Tuning an antibody against a DsbE family protein

A loop tyrosine lay in the middle of the site, with a tryptophan and an arginine toward one side and a strand bearing another arginine toward the other. The target was a DsbE family thiol:disulfide interchange protein from Aeromonas, and the binder an antibody Fv.

Target sequence: LKGVPFVLNVWASWCPNCRAEHPLLAELAGTVPLYGLNYRDKGEAARAWLELAGNPYRAVLADPDGRLALELGVYGTPETYLFDADGTLLTRHTGELTKEVWQRQFAPLLA

Starting antibody: VH: QVQLQQSGPELVRPGASVKMSCKASGYRFTRYYMHWVKQRPGQALEWIGMIDPLNGQTTLNQKFRGKATLNVDKSSNTAYMQLSSLTSEDSAVYYCARLTREEAYWGQGTTLTVSS VL: DIQMTQSPASLSASVGETVTITCRASENIYDYLTWYQQKQGKSPQLLVYNADRLAEGVPSRFSGSGSGTQFSLKINSLQPEDFGGYFCQHHNSFPPTFGGGTKLEVK

In silico complex, binder last:
Amino acid sequence: LKGVPFVLNVWASWCPNCRAEHPLLAELAGTVPLYGLNYRDKGEAARAWLELAGNPYRAVLADPDGRLALELGVYGTPETYLFDADGTLLTRHTGELTKEVWQRQFAPLLA
Amino acid sequence: QVQLQQSGPELVRPGASVKMSCKASGYRFTRYYMHWVKQRPGQALEWIGMIDPLNGQTTLNQKFRGKATLNVDKSSNTAYMQLSSLTSEDSAVYYCARLTREEAYWGQGTTLTVSS
Amino acid sequence: DIQMTQSPASLSASVGETVTITCRASENIYDYLTWYQQKQGKSPQLLVYNADRLAEGVPSRFSGSGSGTQFSLKINSLQPEDFGGYFCQHHNSFPPTFGGGTKLEVK
Repeated sequence: LKGVPFVLNVWASWCPNCRAEHPLLAELAGTVPLYGLNYRDKGEAARAWLELAGNPYRAVLADPDGRLALELGVYGTPETYLFDADGTLLTRHTGELTKEVWQRQFAPLLA
Repeated sequence: QVQLQQSGPELVRPGASVKMSCKASGYRFTRYYMHWVKQRPGQALEWIGMIDPLNGQTTLNQKFRGKATLNVDKSSNTAYMQLSSLTSEDSAVYYCARLTREEAYWGQGTTLTVSS
Repeated sequence: DIQMTQSPASLSASVGETVTITCRASENIYDYLTWYQQKQGKSPQLLVYNADRLAEGVPSRFSGSGSGTQFSLKINSLQPEDFGGYFCQHHNSFPPTFGGGTKLEVK
């Protein structure tokens, strides 16, 4: 992950707003490295959702008990985090990611 | 350990403004949202809003838009809430809290009394 | 906003008794329900998160249950230190909202 900025998306297969933002995540995966943190989910359900909807993530970290999310300060799902090339957190958004939020809050930090 | 130390009680007149503080220690201040909650006797607690100490961005309960303004000072690990145009409805105990779905740390509360 | 309806508003019980407090949500909140204890004049203290998980240090006589719209907090074999206030909160959406509370008093 070093050497380039990247996005971490906190999601679950049971999360409706995570499903709603999925098309945007698929679009963004072509422009920025995108990783998933699968929050308090069953691996089978998570894999089934990604097979159905497409997997936009370069890798998915399982977090079945929510412990990684707690260490990151995650409030809930979905959340989207932008890190710089050194792994420093630049910004985050709680709730469904939209194109408007991306253009206002995330895209300028990638320029 | 995680501690949230709030400023002392306030007695103010209607129409004034007040600014209260919440100093955090025992964790990385910018990693977690800081929440504010209002508690009046005989009523359910009300979530006022939260602030991201990393970038200063806020999410407010619609009921408190125009009433509450949230800020942080990263250099002192302190969150602030200002309440404006005070009325007797604003008399309450106000808490800051570091809340996630699995953990909760609360300050000791700041009592605000709005009296003519 | 999601409304949280908590009952009863007050409850009298003796040491050693078992009590149950309930919360109902106006819409599905899955398991995103938290129970707090609050002694008079003190800050809330976390008891149960995610509907049925005990917070660290909470005695096993406390238990939470439920999902969707109906939730319960049960206290087995009440101890003197258990008397005080209890309330629920959901974290499913913004704004998170709270139940009206239950005052547990010694009989």

All structures and binding effects here were computed, not measured, and may be mistaken. Numbering runs sequentially along each chain, not by an antibody scheme. Antibody residues are labeled heavy-chain or light-chain, and unlabeled ones, like that tyrosine, Y75, are the target's.

The first candidate carried heavy-chain Y32H and R101L with light-chain Y32L and R53Y. The heavy-chain tyrosine had touched G73 and hydrogen-bonded to the L70 backbone, and the CDR-H3 arginine had rested on G76. The light-chain tyrosine had met W14, and the light-chain arginine had sat near R40. With these changes, the antibody's predicted grip tightened, making this the running best. Heavy-chain L101 packed against Y39, V74, Y75 and G76 and made a backbone hydrogen bond with V74, while light-chain Y53 lay against R40. Better nonpolar packing and relief of charge repulsion probably outweighed the lost bond to L70.

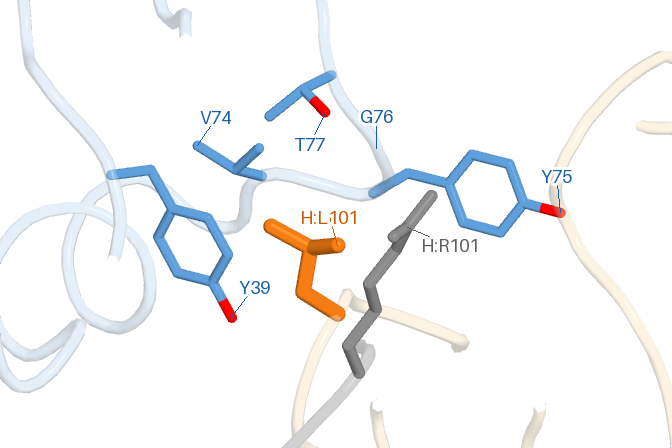
Heavy-chain R101L beside Y39, V74, Y75 and G76, with the old side chain gray, the new one orange and target residues blue. Here and below, any dashes link polar atoms that lie close in one sampled model; the discussion ignores those that don't recur across predictions.

Next came light-chain Y30A, D31E and N92Y. The CDR-L1 tyrosine had packed on P16, the aspartate by then had no stable contact, and the CDR-L3 asparagine's backbone had hydrogen-bonded to N17. Engineered into the running best, these mutations greatly tightened predicted binding and were carried forward. Light-chain Y92 took over P16, while the alanine only grazed W14 and the glutamate found no lasting partner. Aromatic rings stack well on proline, and CDR-L3 may have offered the better angle.

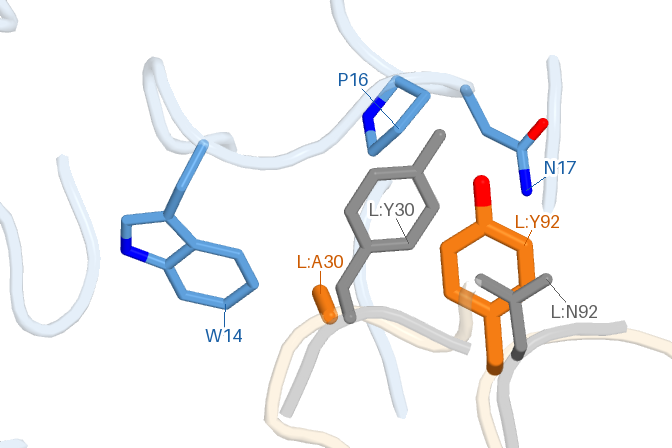
Light-chain N92Y and Y30A near W14, P16 and N17.

Heavy-chain D52E, L99Q and E103R altered residues touching R92, Y75 and L70, respectively. When they were modeled, the complex was strongly destabilized. Heavy-chain E52 kept the salt bridge to R92 but not the packing, and heavy-chain T30 lost its backbone bond to that arginine. The longer acid may have fitted poorly, and glutamine put a polar group against the Y75 ring.

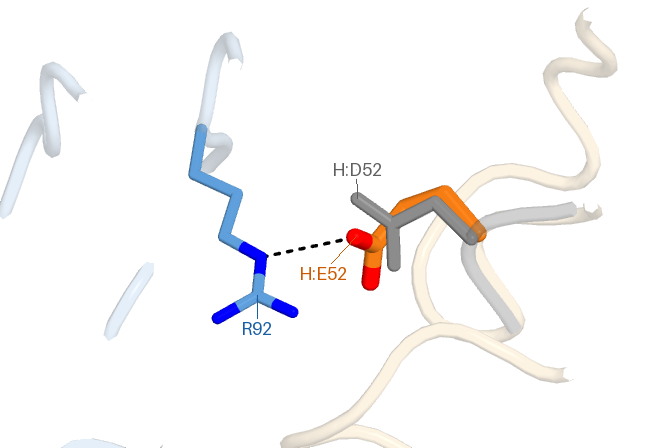
Heavy-chain D52E beside R92.

Another candidate combined the reversions heavy-chain H32Y and light-chain A30Y and Y92N with light-chain L32Q. The outgoing residues had touched G73, W14 (faintly), P16 and W14, in that order. The predicted effect on binding was detrimental. The bond to L70 returned and light-chain Y30 regained P16, but light-chain Q32 left W14 and light-chain N92 only brushed N17. Uncovering the tryptophan plausibly contributed.

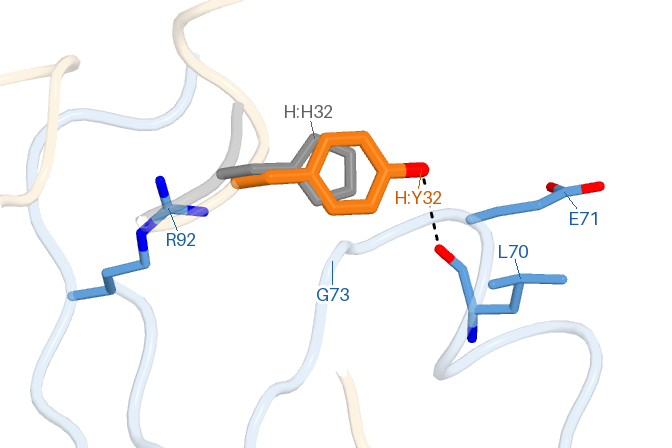
Heavy-chain H32Y with L70, E71 and G73.

Heavy-chain Y33A, P53T and E102Y were tried with light-chain H91Q. Heavy-chain Y33 had packed on Y75, R92 and T94 and hydrogen-bonded to T94, and the proline had grazed R92. The glutamate had bonded to Y39 and paired with R40, and the histidine had touched Y75. The set was a large predicted loss for binding. No reliable pose emerged, so there were no new contacts to read, though removing both a broad ring and a salt bridge was a plausible cause.

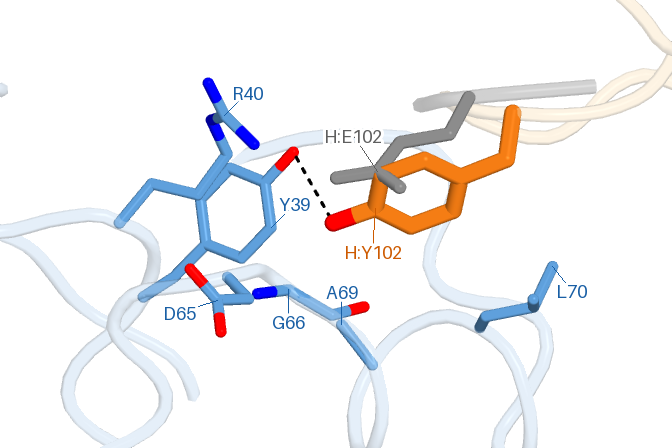
Heavy-chain E102Y near Y39, R40 and D65.

Heavy-chain R31Y and H35N came with light-chain Y53R. The arginine's backbone had bonded to R92, the histidine had packed on Y75, and the tyrosine had lain on R40. Predicted affinity turned out much lower. Heavy-chain Y31 kept the backbone bond and reached L89, but heavy-chain N35 scarcely met Y75, and light-chain R53 again faced R40. Thinner packing and renewed repulsion were the likely costs.

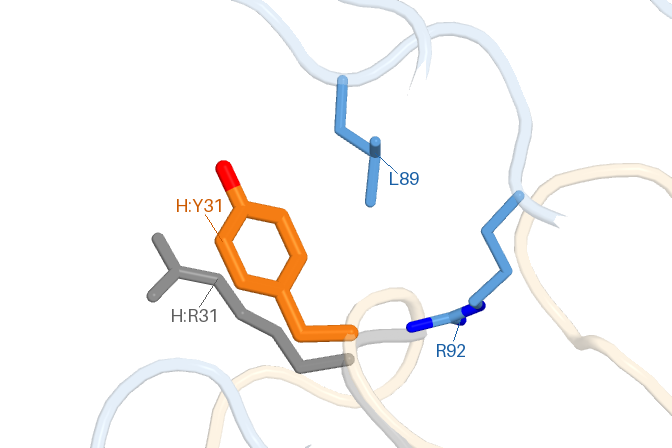
Heavy-chain R31Y beside L89 and R92.

The running best was then altered by heavy-chain Y33S, H35N, N55Q and Q57E. The first two positions had flanked Y75, and the CDR-H2 pair had hydrogen-bonded to T91 and Q105. Its predicted grip loosened sharply. Heavy-chain Q55 bonded to the R92 backbone and heavy-chain E57 formed a salt bridge with R104, but the serine and asparagine largely let go of Y75. New polar links at the edge apparently could not replace central packing.

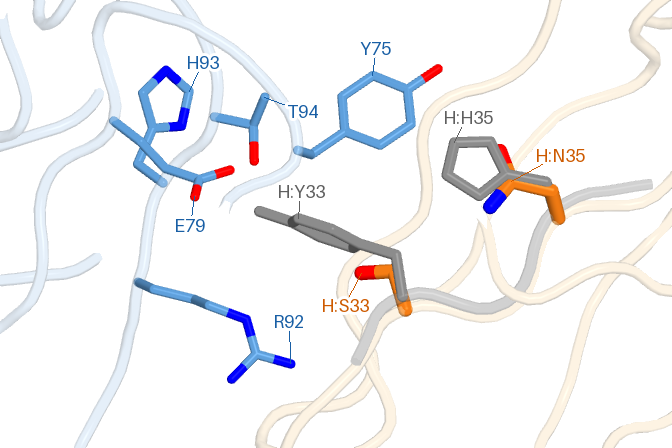
Heavy-chain Y33S and H35N near Y75, R92 and T94.

Heavy-chain Y33Q, L54T and L99F replaced the tyrosine spanning Y75, R92 and T94, a leucine on L89 and T91, and a leucine on Y75. Built into the running best, they greatly loosened predicted binding. Heavy-chain Q33 still reached R92 and T94 but not Y75, which heavy-chain F99 did touch. The threonine traded T91 for a hydrogen bond to R92. Glutamine probably could not stand in for a flat ring.

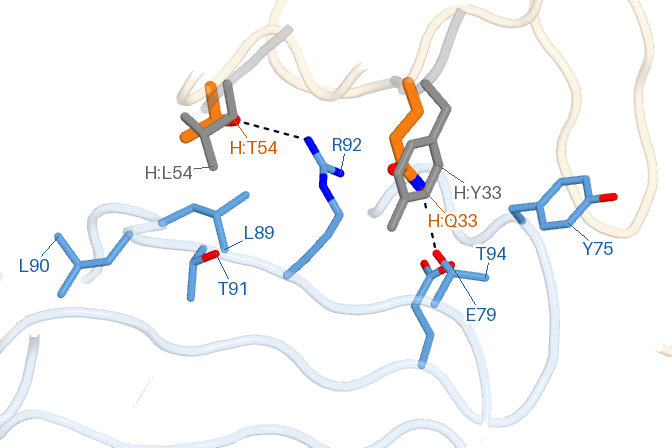
Heavy-chain Y33Q and L54T with Y75, L89, R92 and T94.

Heavy-chain Y33F and L99V were joined by light-chain Y53T and F94Q. Both heavy-chain residues had touched Y75, the light-chain tyrosine R40, and the phenylalanine Y75 and T94. In the model, the complex was much less stable. Heavy-chain F33 kept its packing but, lacking a hydroxyl, lost the hydrogen bonds to T94. The valine stayed on Y75, while the light-chain replacements slipped off R40 and Y75. Any of these losses could have mattered.

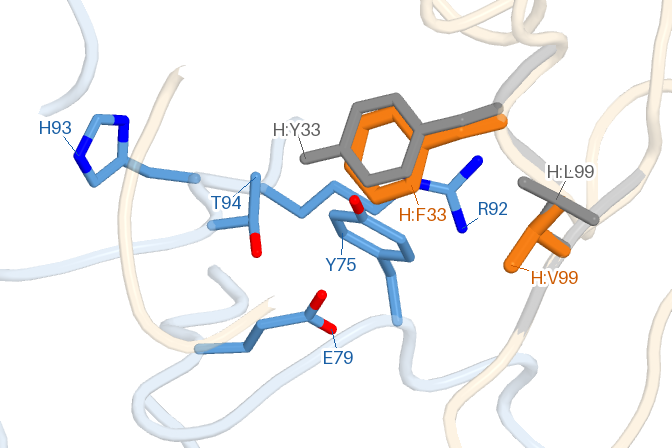
Heavy-chain Y33F and L99V near Y75, R92 and T94.

Light-chain N50F, Y92F and F94Y changed a hydrogen-bond partner of Y39, the ring on P16, and the ring on Y75 and T94. Their computed effect on binding was strongly detrimental. Yet light-chain F50 packed on W14, Y39 and R40, and the other rings held their places, with light-chain Y94 adding a bond to T94. The bond to Y39 vanished, as did heavy-chain H32's contact with G73, but the contacts did not explain so large a drop.

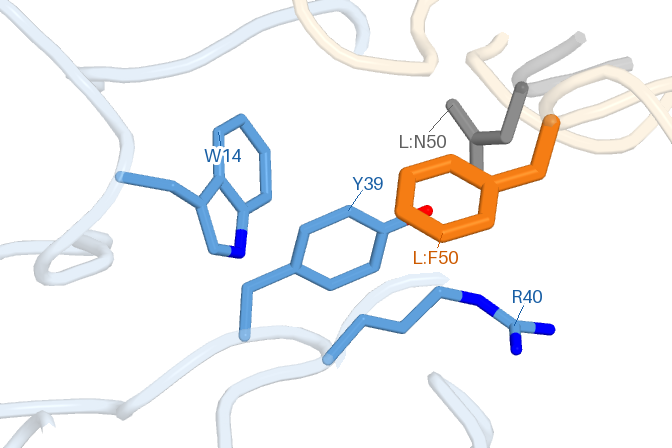
Light-chain N50F among W14, Y39 and R40.

Heavy-chain L101M was combined with light-chain Y53K and Y92S, at positions that had covered Y39 and the Y75 loop, R40, and P16. This was a large loss for modeled binding. Methionine kept the leucine's contacts and added a backbone bond to Y75. Suspicion therefore fell on the lysine, which put positive charge beside R40, and the serine, which abandoned P16.

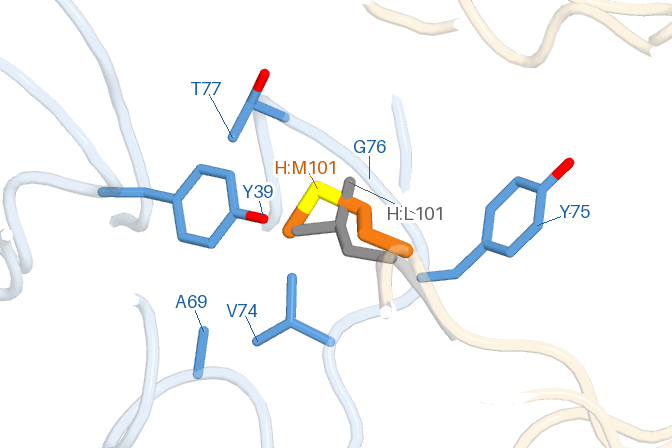
Heavy-chain L101M with Y39, V74, Y75 and G76.

Heavy-chain L54K, T100I and E102R replaced residues lying on L89 and T91, on G73 and V74, and on Y39 and R40. Predicted affinity came out far lower, and the antibody found no dependable pose. Turning the acid paired with R40 into another arginine was a likely cause, though the other mutations could not be cleared.

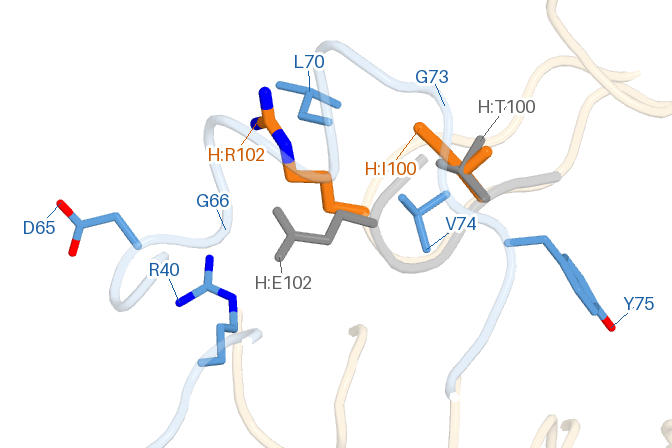
Heavy-chain E102R and T100I, laid onto the running best's pose, near R40, G73 and V74.

A further candidate was altered by heavy-chain Y33H and light-chain L32E, Y49S and H91Y. The heavy-chain tyrosine had bridged Y75, R92 and T94, the leucine had touched W14, the framework tyrosine had grazed R40, and the histidine had met Y75. The modeled grip weakened greatly. Light-chain E32 and Y91 kept their partners, but the serine had none, and heavy-chain H33 only brushed E79, R92 and T94. The smaller ring seemed unable to fill the tyrosine's place.

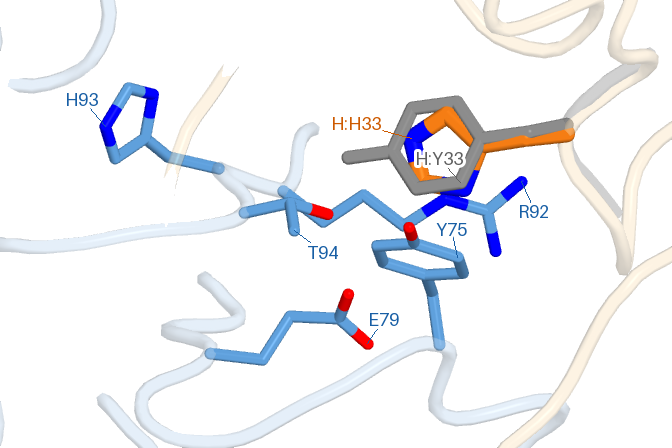
Heavy-chain Y33H near Y75, E79, R92 and T94.

Heavy-chain H35F and L99N changed two neighbors of Y75, and light-chain Y53N changed the ring on R40. Introduced into the running best, they loosened predicted binding severely. Phenylalanine maintained contact with Y75, but both asparagines barely reached their partners, suggesting they were too short and polar.

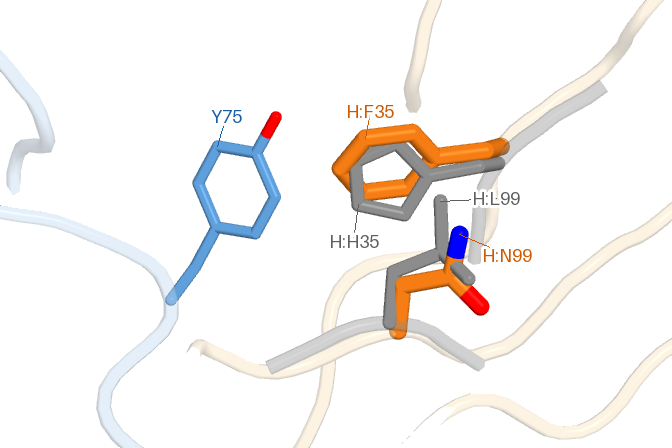
Heavy-chain H35F and L99N beside Y75.

Heavy-chain T30K, R31D and Q57H were paired with light-chain N50L. The first two positions had bonded to R92 through their backbones, the glutamine to Q105, and the asparagine to Y39. When this candidate was modeled, the complex was destabilized. The heavy-chain bonds all survived, while light-chain L50 packed on Y39 without a hydrogen bond. That lost bond may have counted, but the contacts offered little else.

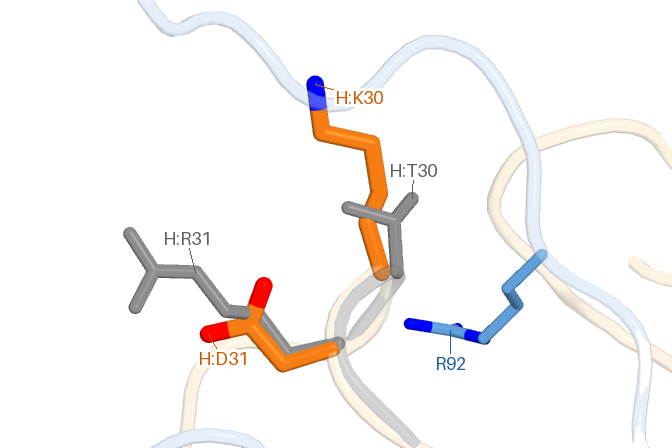
Heavy-chain R31D and T30K beside R92.

Heavy-chain H35M and E102R were tested with light-chain L32R and F94W. The histidine and phenylalanine had touched Y75, the glutamate Y39 and R40, and the leucine W14. The predicted effect on binding was highly detrimental, and no trustworthy pose was found. Every candidate that replaced heavy-chain E102 shared this fate, hinting that its pairing with R40 helped anchor the antibody, although it was never changed alone.

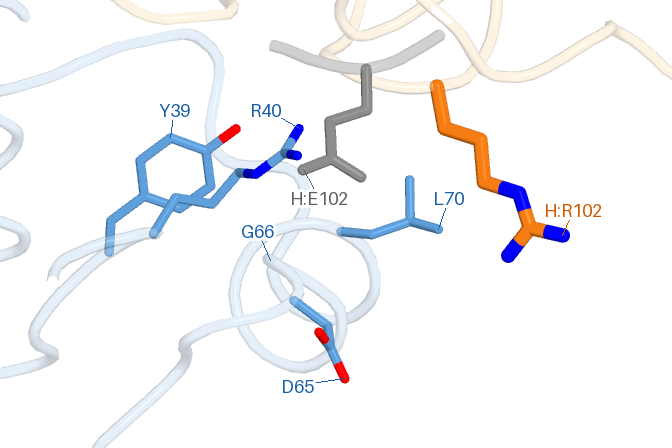
Heavy-chain E102R near Y39, R40 and D65.

The second candidate remained the best overall, with a confidently modeled interface and far better predicted binding than the start. It carried heavy-chain Y32H and R101L and light-chain Y30A, D31E, Y32L, R53Y and N92Y.

Final antibody: VH: QVQLQQSGPELVRPGASVKMSCKASGYRFTRHYMHWVKQRPGQALEWIGMIDPLNGQTTLNQKFRGKATLNVDKSSNTAYMQLSSLTSEDSAVYYCARLTLEEAYWGQGTTLTVSS VL: DIQMTQSPASLSASVGETVTITCRASENIAELLTWYQQKQGKSPQLLVYNADYLAEGVPSRFSGSGSGTQFSLKINSLQPEDFGGYFCQHHYSFPPTFGGGTKLEVK

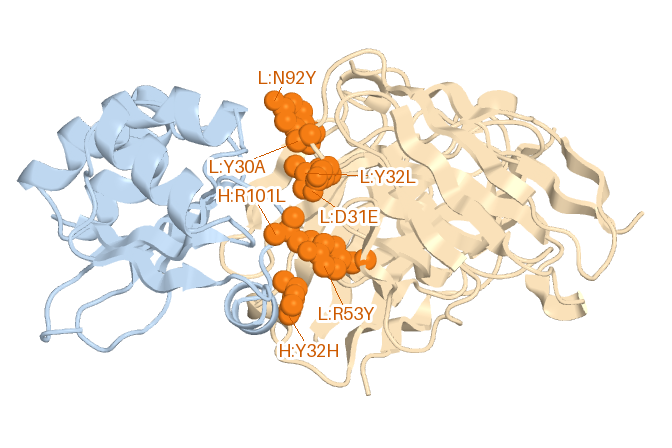
The final complex, with the target pale blue, the antibody pale orange and side chains that differ from the start as orange spheres.

Because mutations always came in groups, the lessons were inferences. The predictions favored enclosing Y75 with heavy-chain Y33, H35, L99 and L101 and light-chain H91 and F94. Heavy-chain position 33 seemed to need tyrosine, with its ring for packing and its hydroxyl for T94. R92 was suited by the short acid of heavy-chain D52, and R40 by the acid of heavy-chain E102 and the neutral ring of light-chain Y53. Light-chain L32 on W14, Y92 on P16 and N50 hydrogen-bonded to Y39 completed the preferred surface. The predictions disfavored positive charge near R40, small or polar replacements around Y75, and giving up central packing for extra bonds at the rim.